# Side-chain swaps in a minibinder against neurofibromin

The target was the Ras-GAP domain of mouse neurofibromin, a protein that helps switch off Ras signalling. The site was a largely helical surface with both hydrophobic and charged side chains.

Target sequence: HLLYQLLWNMFSKEVELADSMQTLFRGNSLASKIMTFCFKVYGATYLQKLLDPLLRVIITSSDWQHVSFEVDPTRLEPSESLEENQRNLLQMTEKFFHAIISSSSEFPSQLRSVCHCLYQATCHSLLNKATVKERKENKKSVVSQRFPQNSIGAVGSAMFLRFINPAIVSPYEAGILDKKPPPRIERGLKLMSKVLQSIANHVLFTKEEHMRPFNDFVKSNFDLARRFFLDI

Starting binder, 73 residues: GFSRRQRRELRRLAKELMEEFAEYSEENRPSLDEFEALRSLFRDHGFFKPEEFGDIRVPVYDDNGPTYIYLNR

Predicted complex (target, then binder):
Amino acid sequence: HLLYQLLWNMFSKEVELADSMQTLFRGNSLASKIMTFCFKVYGATYLQKLLDPLLRVIITSSDWQHVSFEVDPTRLEPSESLEENQRNLLQMTEKFFHAIISSSSEFPSQLRSVCHCLYQATCHSLLNKATVKERKENKKSVVSQRFPQNSIGAVGSAMFLRFINPAIVSPYEAGILDKKPPPRIERGLKLMSKVLQSIANHVLFTKEEHMRPFNDFVKSNFDLARRFFLDI
Amino acid sequence: GFSRRQRRELRRLAKELMEEFAEYSEENRPSLDEFEALRSLFRDHGFFKPEEFGDIRVPVYDDNGPTYIYLNR
């Protein structure tokens, strides 16, 4: 109860100062650190159950033993195929993404409360800004209709940025693995996290040319990600 | 249960957060309830120990107006 009040005050200030809902918590603000602590404390078991089986397959299966995930042409070894590596990254990313979006029934109730607080703070902030602007411009329908969608997106983006993707990128440090994965796996996990974050942010790759080939996959999964965010 | 590595990381994060909250409080004086909510979050999971802090004060306010709480007390 009191924790919800603290989070409300912290999130409301952070949301008010943000340039966009998708850039929330990208810095190292007090609010983002408190939220990260909550995710770590309340979400450890969920992450372990979600990620351990997926990571174990990638690390130990003979199907993946010599697979490369490198998709930057400037980092390829001469013997590597860019197209094969791209398929490998997509295959791994699809497995992880499907598991994540299928896990809503396992999502911890305490984290649902944290996400609900963030959702309410973003709704409150957008309503206040719309009200002031609407008095000056006499326009209402567009902002009001998009209000819940922007708030759900902010929650989804923060959840991936501060909860799921950190555990994917650094699973040893997150306590999911007993030792660091091999460097080729670490590189693949990092690239996968970029694809997952792009889906969560509802944006396509533009500046990173080596990531543009994944835009069709990103675009095709926007709806599934949004349904998952609505379920939590 | 947390692993030993997870506990060490959470303890470090909690200490950093309390210190950063104290700095935040100098400019933004939170209510006593807000401070207690944060302290309880850490204490309930075993990550708040007053003896690990120096003489750090947290400006707060309550029904009687502004006051200070010291983290090592």

The site centred on two target stretches, L2 to K13 and L30 to A44, with an edge at Y172 to G175. The binder faced it mainly with two helices. Each trial altered the template, meaning the best design so far, and was compared with it. All structures and outcomes were computed, with effects judged by comparing predicted interfaces rather than by measurement.

## Trial 1: L13E

L13, in the binder's first helix, lay against target F37. Replacing it with glutamate increased predicted affinity. E13 kept the F37 contact and added a salt bridge to target K40. Glutamate probably suited this spot because its methylene groups could rest on the ring while its carboxylate reached the lysine. L13E entered the template.

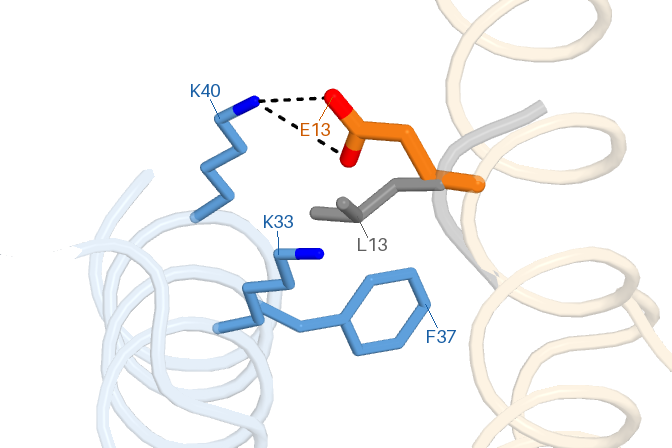
L13E with target K33, F37 and K40, showing the old side chain in gray, the new one in orange and target residues in blue. Only one of the repeated predictions is pictured each time, with dashes for its possible hydrogen bonds; the text goes by what most predictions agree on, which may be fewer bonds.

## Trial 2: F21Q

Binder F21, also in the first helix, contacted target L6 and L30. Glutamine in its place brought a large predicted loss, and the template stood. Q21 only grazed target M10 and L30. A flexible polar side chain was probably a poor substitute for an aromatic ring among these hydrophobic residues.

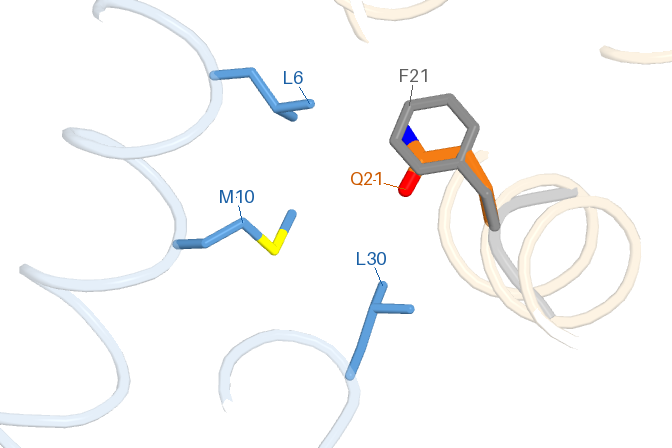
F21Q with target L6, M10 and L30.

## Trial 3: R39L

R39, in the binder's second helix, had no persistent contact with the target. The leucine variant was expected to be a weaker binder and was dropped. L39 did not engage the target either. Elsewhere, binder L38 gained a contact with target L6 while binder F21 lost its own, but these shifts did not clearly explain the result.

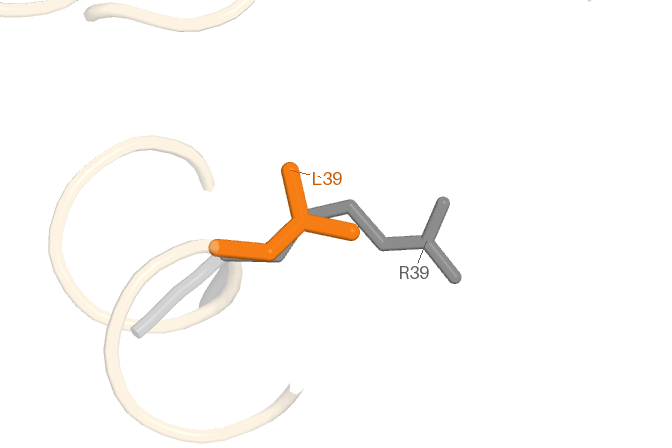
R39L, with no target residue near enough to be drawn.

## Trial 4: A37G and R43Q

Both swaps fell in the binder's second helix, where A37 touched target L2 and L3, and R43 had no lasting target contact. Together they gave a predicted gain.

G37 only brushed target L2, L3 and L6, and Q43 stayed clear of the target. Binder E34 gained nonpolar contact with target N9, as did binder L38 with target L6. Removing the methyl group may have let the helix settle closer, but neither swap was tested alone, so neither could be credited. Both joined L13E in the template.

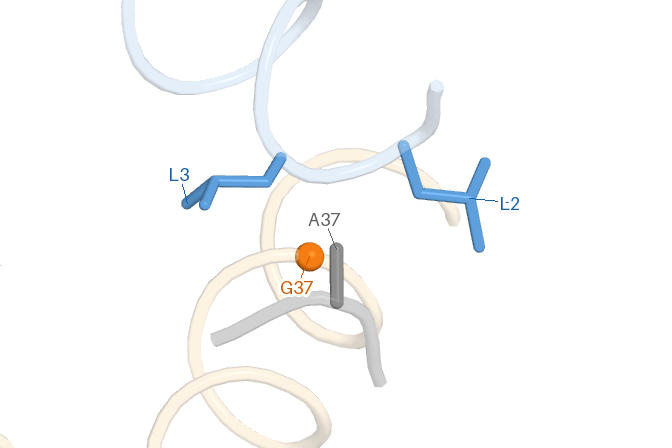
A37G with target L2 and L3.

## Trial 5: L38F

Binder L38, in the second helix, sat against target L6 and I34. Predicted affinity decreased with phenylalanine, so leucine stayed. F38 reached the same residues, while binder E34 lost its nonpolar contact with target N9. The larger, rigid ring may have crowded a space that leucine already filled.

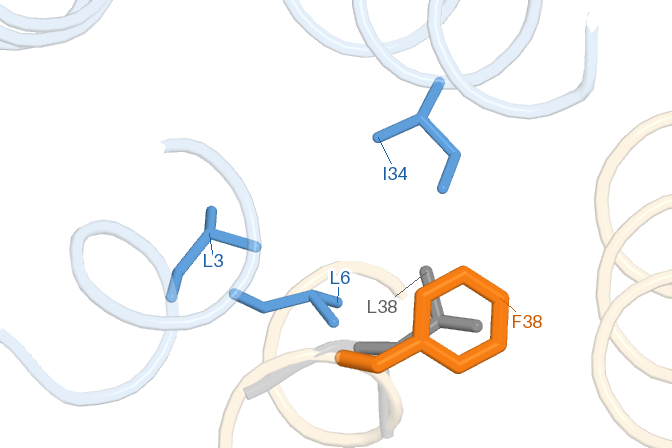
L38F with target L3, L6 and I34.

## Trial 6: F21S

In the current template, binder F21 rested on target L6. The serine variant was expected to be a much weaker binder and was discarded. S21 made only glancing contact with target L30 and I34. Binder Y24 also lost its hydrogen bond to target K13, and binder L41 lost touch with target C38. Taken with F21Q, this suggested that position 21 needed hydrophobic bulk.

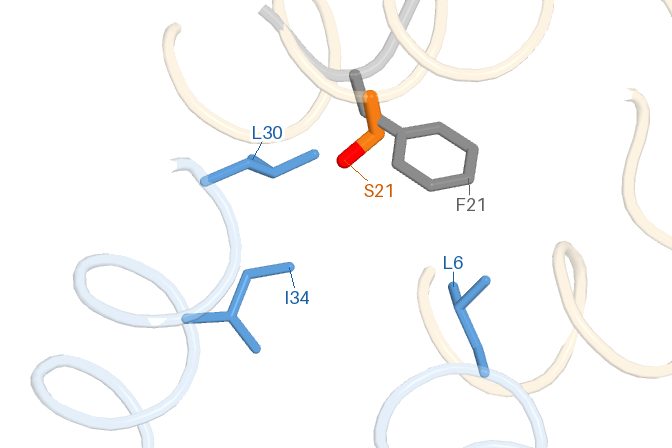
F21S with target L6, L30 and I34.

## Trial 7: L17Y and L41I

Binder L17, in the first helix, contacted target K33 and F37. Binder L41, in the second, nestled among target L3, F37, C38 and Y42. Predicted affinity fell steeply with the two swaps, and neither was kept.

Y17 retained the leucine's partners, but I41 no longer reached target C38 or Y42, and binder H45 also lost target Y42. Isoleucine branches nearer the backbone and may have filled the hollow poorly, or tyrosine may have been too bulky. The trial could not separate these explanations.

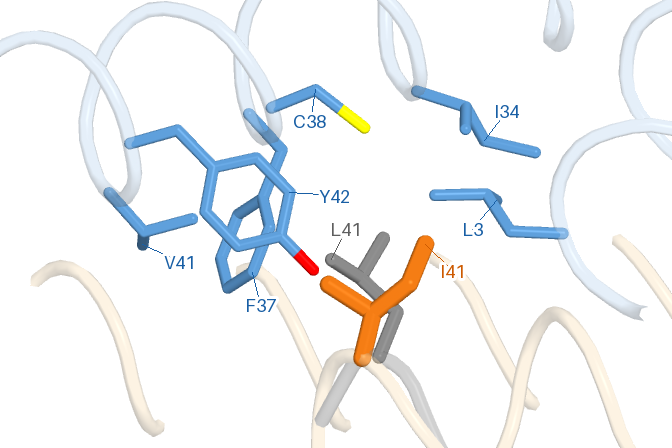
L41I with target L3, I34, F37, C38, V41 and Y42.

## Trial 8: H45N and N64D

Binder H45, in the second helix, lay against target V41 and Y42, while binder N64 sat in a loop without stable target contact. The pair left predicted affinity about the same and was not adopted. N45 kept V41 but lost Y42, and D64 made no lasting contact. The histidine's contact with Y42 appeared to contribute little.

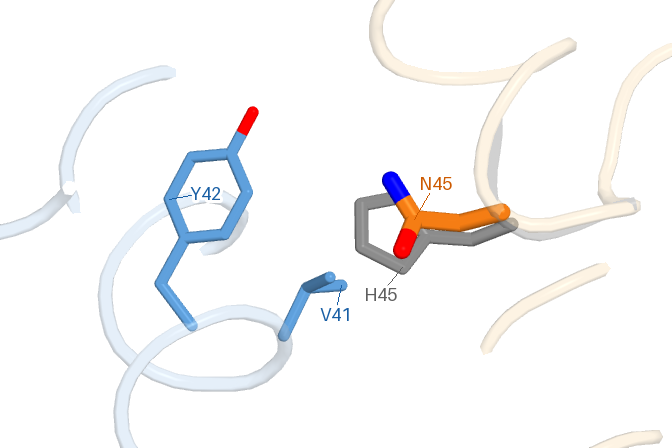
H45N with target V41 and Y42.

## Trial 9: R29H

R29, in the loop between the binder's helices, did not consistently touch the target. Histidine produced no clear predicted change, and the template was retained. H29 likewise stayed off the target. Binder N28 took over from Y24 in hydrogen bonding to target K13, an exchange that may have roughly balanced out.

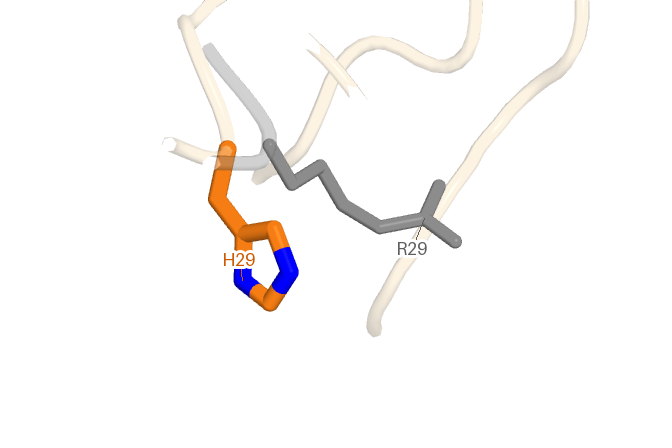
R29H, with no target residue within drawing range.

## Trial 10: F47L and N64D

Binder F47, in the loop after the second helix, touched target F37, whereas binder N64 had no regular partner on the target. This variant was expected to bind about as well as the template and was set aside. L47 preserved the F37 contact, D64 remained unengaged, and binder N28 gained a hydrogen bond to target K13. A smaller hydrophobic side chain seemed sufficient at position 47.

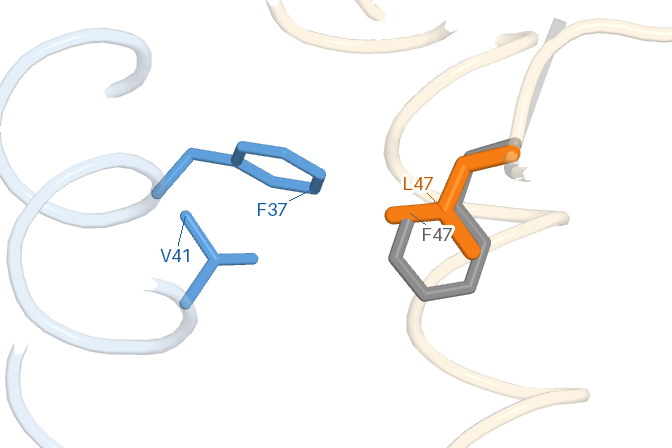
F47L with target F37 and V41.

## Trial 11: Q6L and H45N

Binder Q6, in the first helix, hydrogen bonded to the backbone of target A174, and binder H45 contacted target V41 and Y42. There was neither a clear predicted gain nor a loss, so the template remained.

L6, unable to form that side-chain bond, skimmed target A44 and A174. N45 kept only V41, and binder F47 lost target F37. New contacts may have compensated: binder E9 formed a salt bridge with target K40, binder R5 bonded to the backbone of target L177, and binder F2 met target V41.

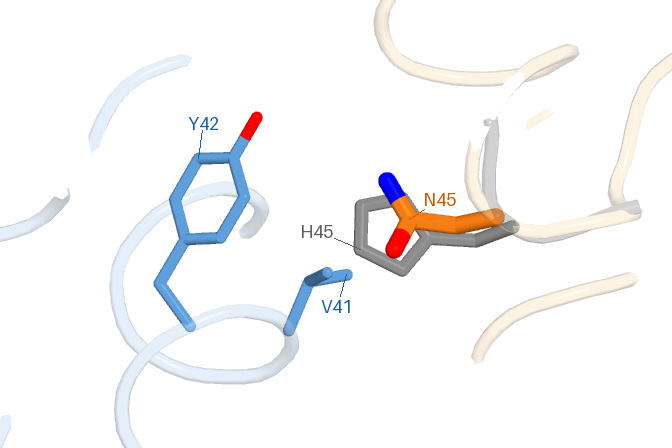
H45N with target V41 and Y42.

## Trial 12: E34L

Binder E34, in the second helix, lay against target L6 and N9 and hydrogen bonded to N9. Leucine resulted in a predicted loss and was not carried forward. L34 touched both residues but could not make the hydrogen bond, and binder F21 lost contact with target L6. Covering the amide of N9 without supplying a polar partner was a likely cost.

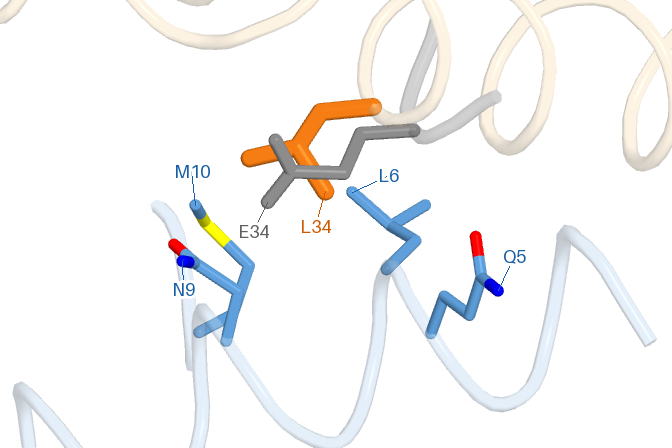
E34L with target Q5, L6, N9 and M10.

## Trial 13: H45N

Here the swap of binder H45, which contacted target V41 and Y42, was made alone. Predicted affinity was essentially unchanged, and histidine stayed in the template. N45 again touched only V41. With no second swap to mask a loss, this supported the inference that the Y42 contact from this position was dispensable.

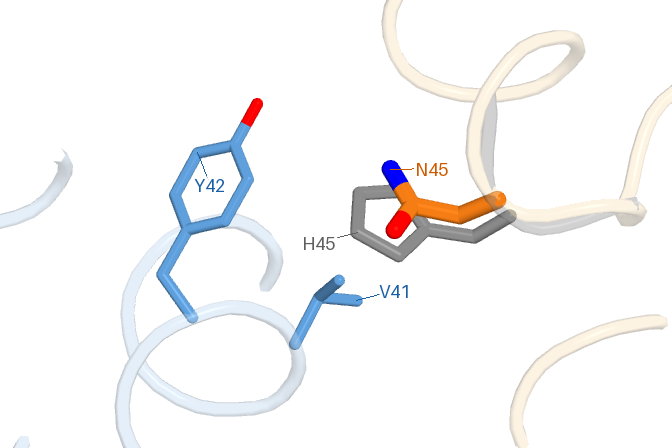
H45N with target V41 and Y42.

## Trial 14: F47L and Y68E

Binder F47 leaned on target F37, and Y68, in the binder's second strand, had no sustained target contact. The variant roughly matched the template in predicted affinity and did not replace it. L47 again held the F37 contact, while E68 stayed off the interface. As in trial 10, an aromatic ring at position 47 appeared unnecessary.

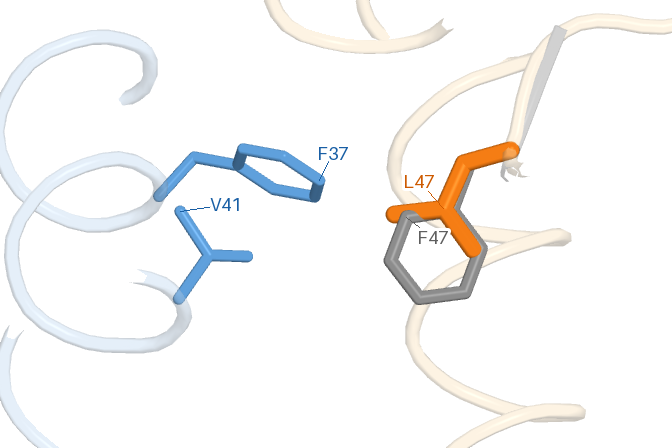
F47L with target F37 and V41.

## Trial 15: H45N and I56V

Binder H45 touched target V41 and Y42, while I56, in a binder loop, made no consistent target contact. Expected binding strength stayed level, and neither swap was taken up. N45 retained V41 alone, V56 did not engage the target, and binder E34 lost its nonpolar contact with target N9. Trimming a methyl group away from the interface apparently mattered little.

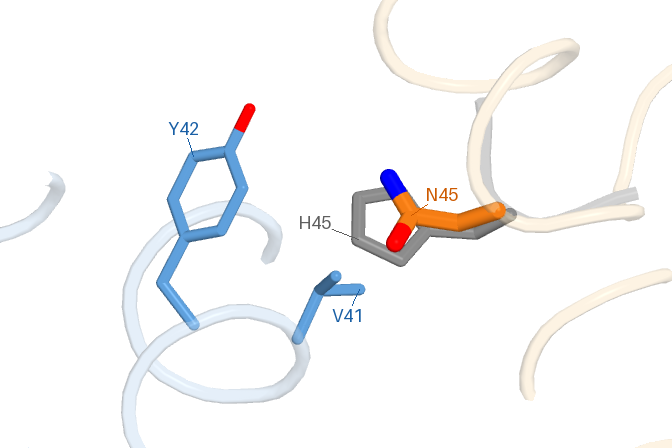
H45N with target V41 and Y42.

## The best design

The best design was the template from trial 4, carrying L13E, A37G and R43Q. It was expected to be a stronger binder than the starting design, and its interface was predicted with confidence.

Final sequence: GFSRRQRRELRREAKELMEEFAEYSEENRPSLDEFEGLRSLFQDHGFFKPEEFGDIRVPVYDDNGPTYIYLNR

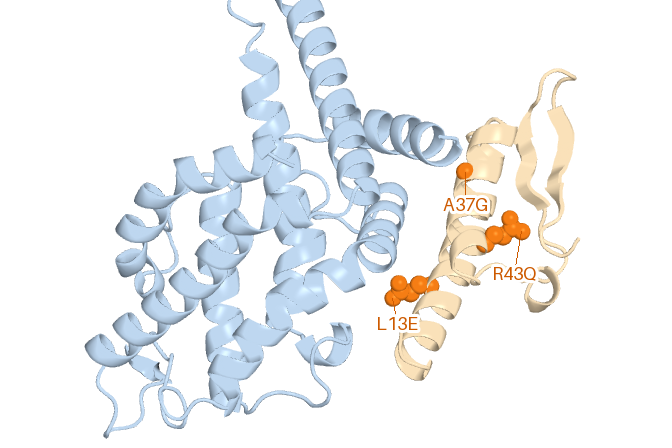
The final complex, with the target in pale blue, the binder in pale orange and the side chains that differ from the start as orange spheres.

## What the target wants from a binder

The predictions favored a hydrophobic centre with matched polar residues around it. Binder F21 and L38 covered target L6, while binder L10, A14, L17, L41 and F42 surrounded target F37. Position 21 favored a large hydrophobic side chain, and position 38 favored leucine over phenylalanine. Of these residues, L10, A14 and F42 were never varied.

At the rim, the predictions favored glutamate over leucine at binder position 13, beside target K40, and at position 34, beside target N9. Binder E20 and Y24 supplied polar partners for target K33 and K13, though neither was tested. Glycine at binder position 37 and glutamine at 43 were favored as a pair. Position 45 tolerated asparagine, and position 47 tolerated leucine.

The changes to avoid, by these predictions, were above all glutamine or serine at binder position 21 and the combination of L17Y with L41I. L38F and E34L were also disfavored, as was R39L despite having no direct hold on the target.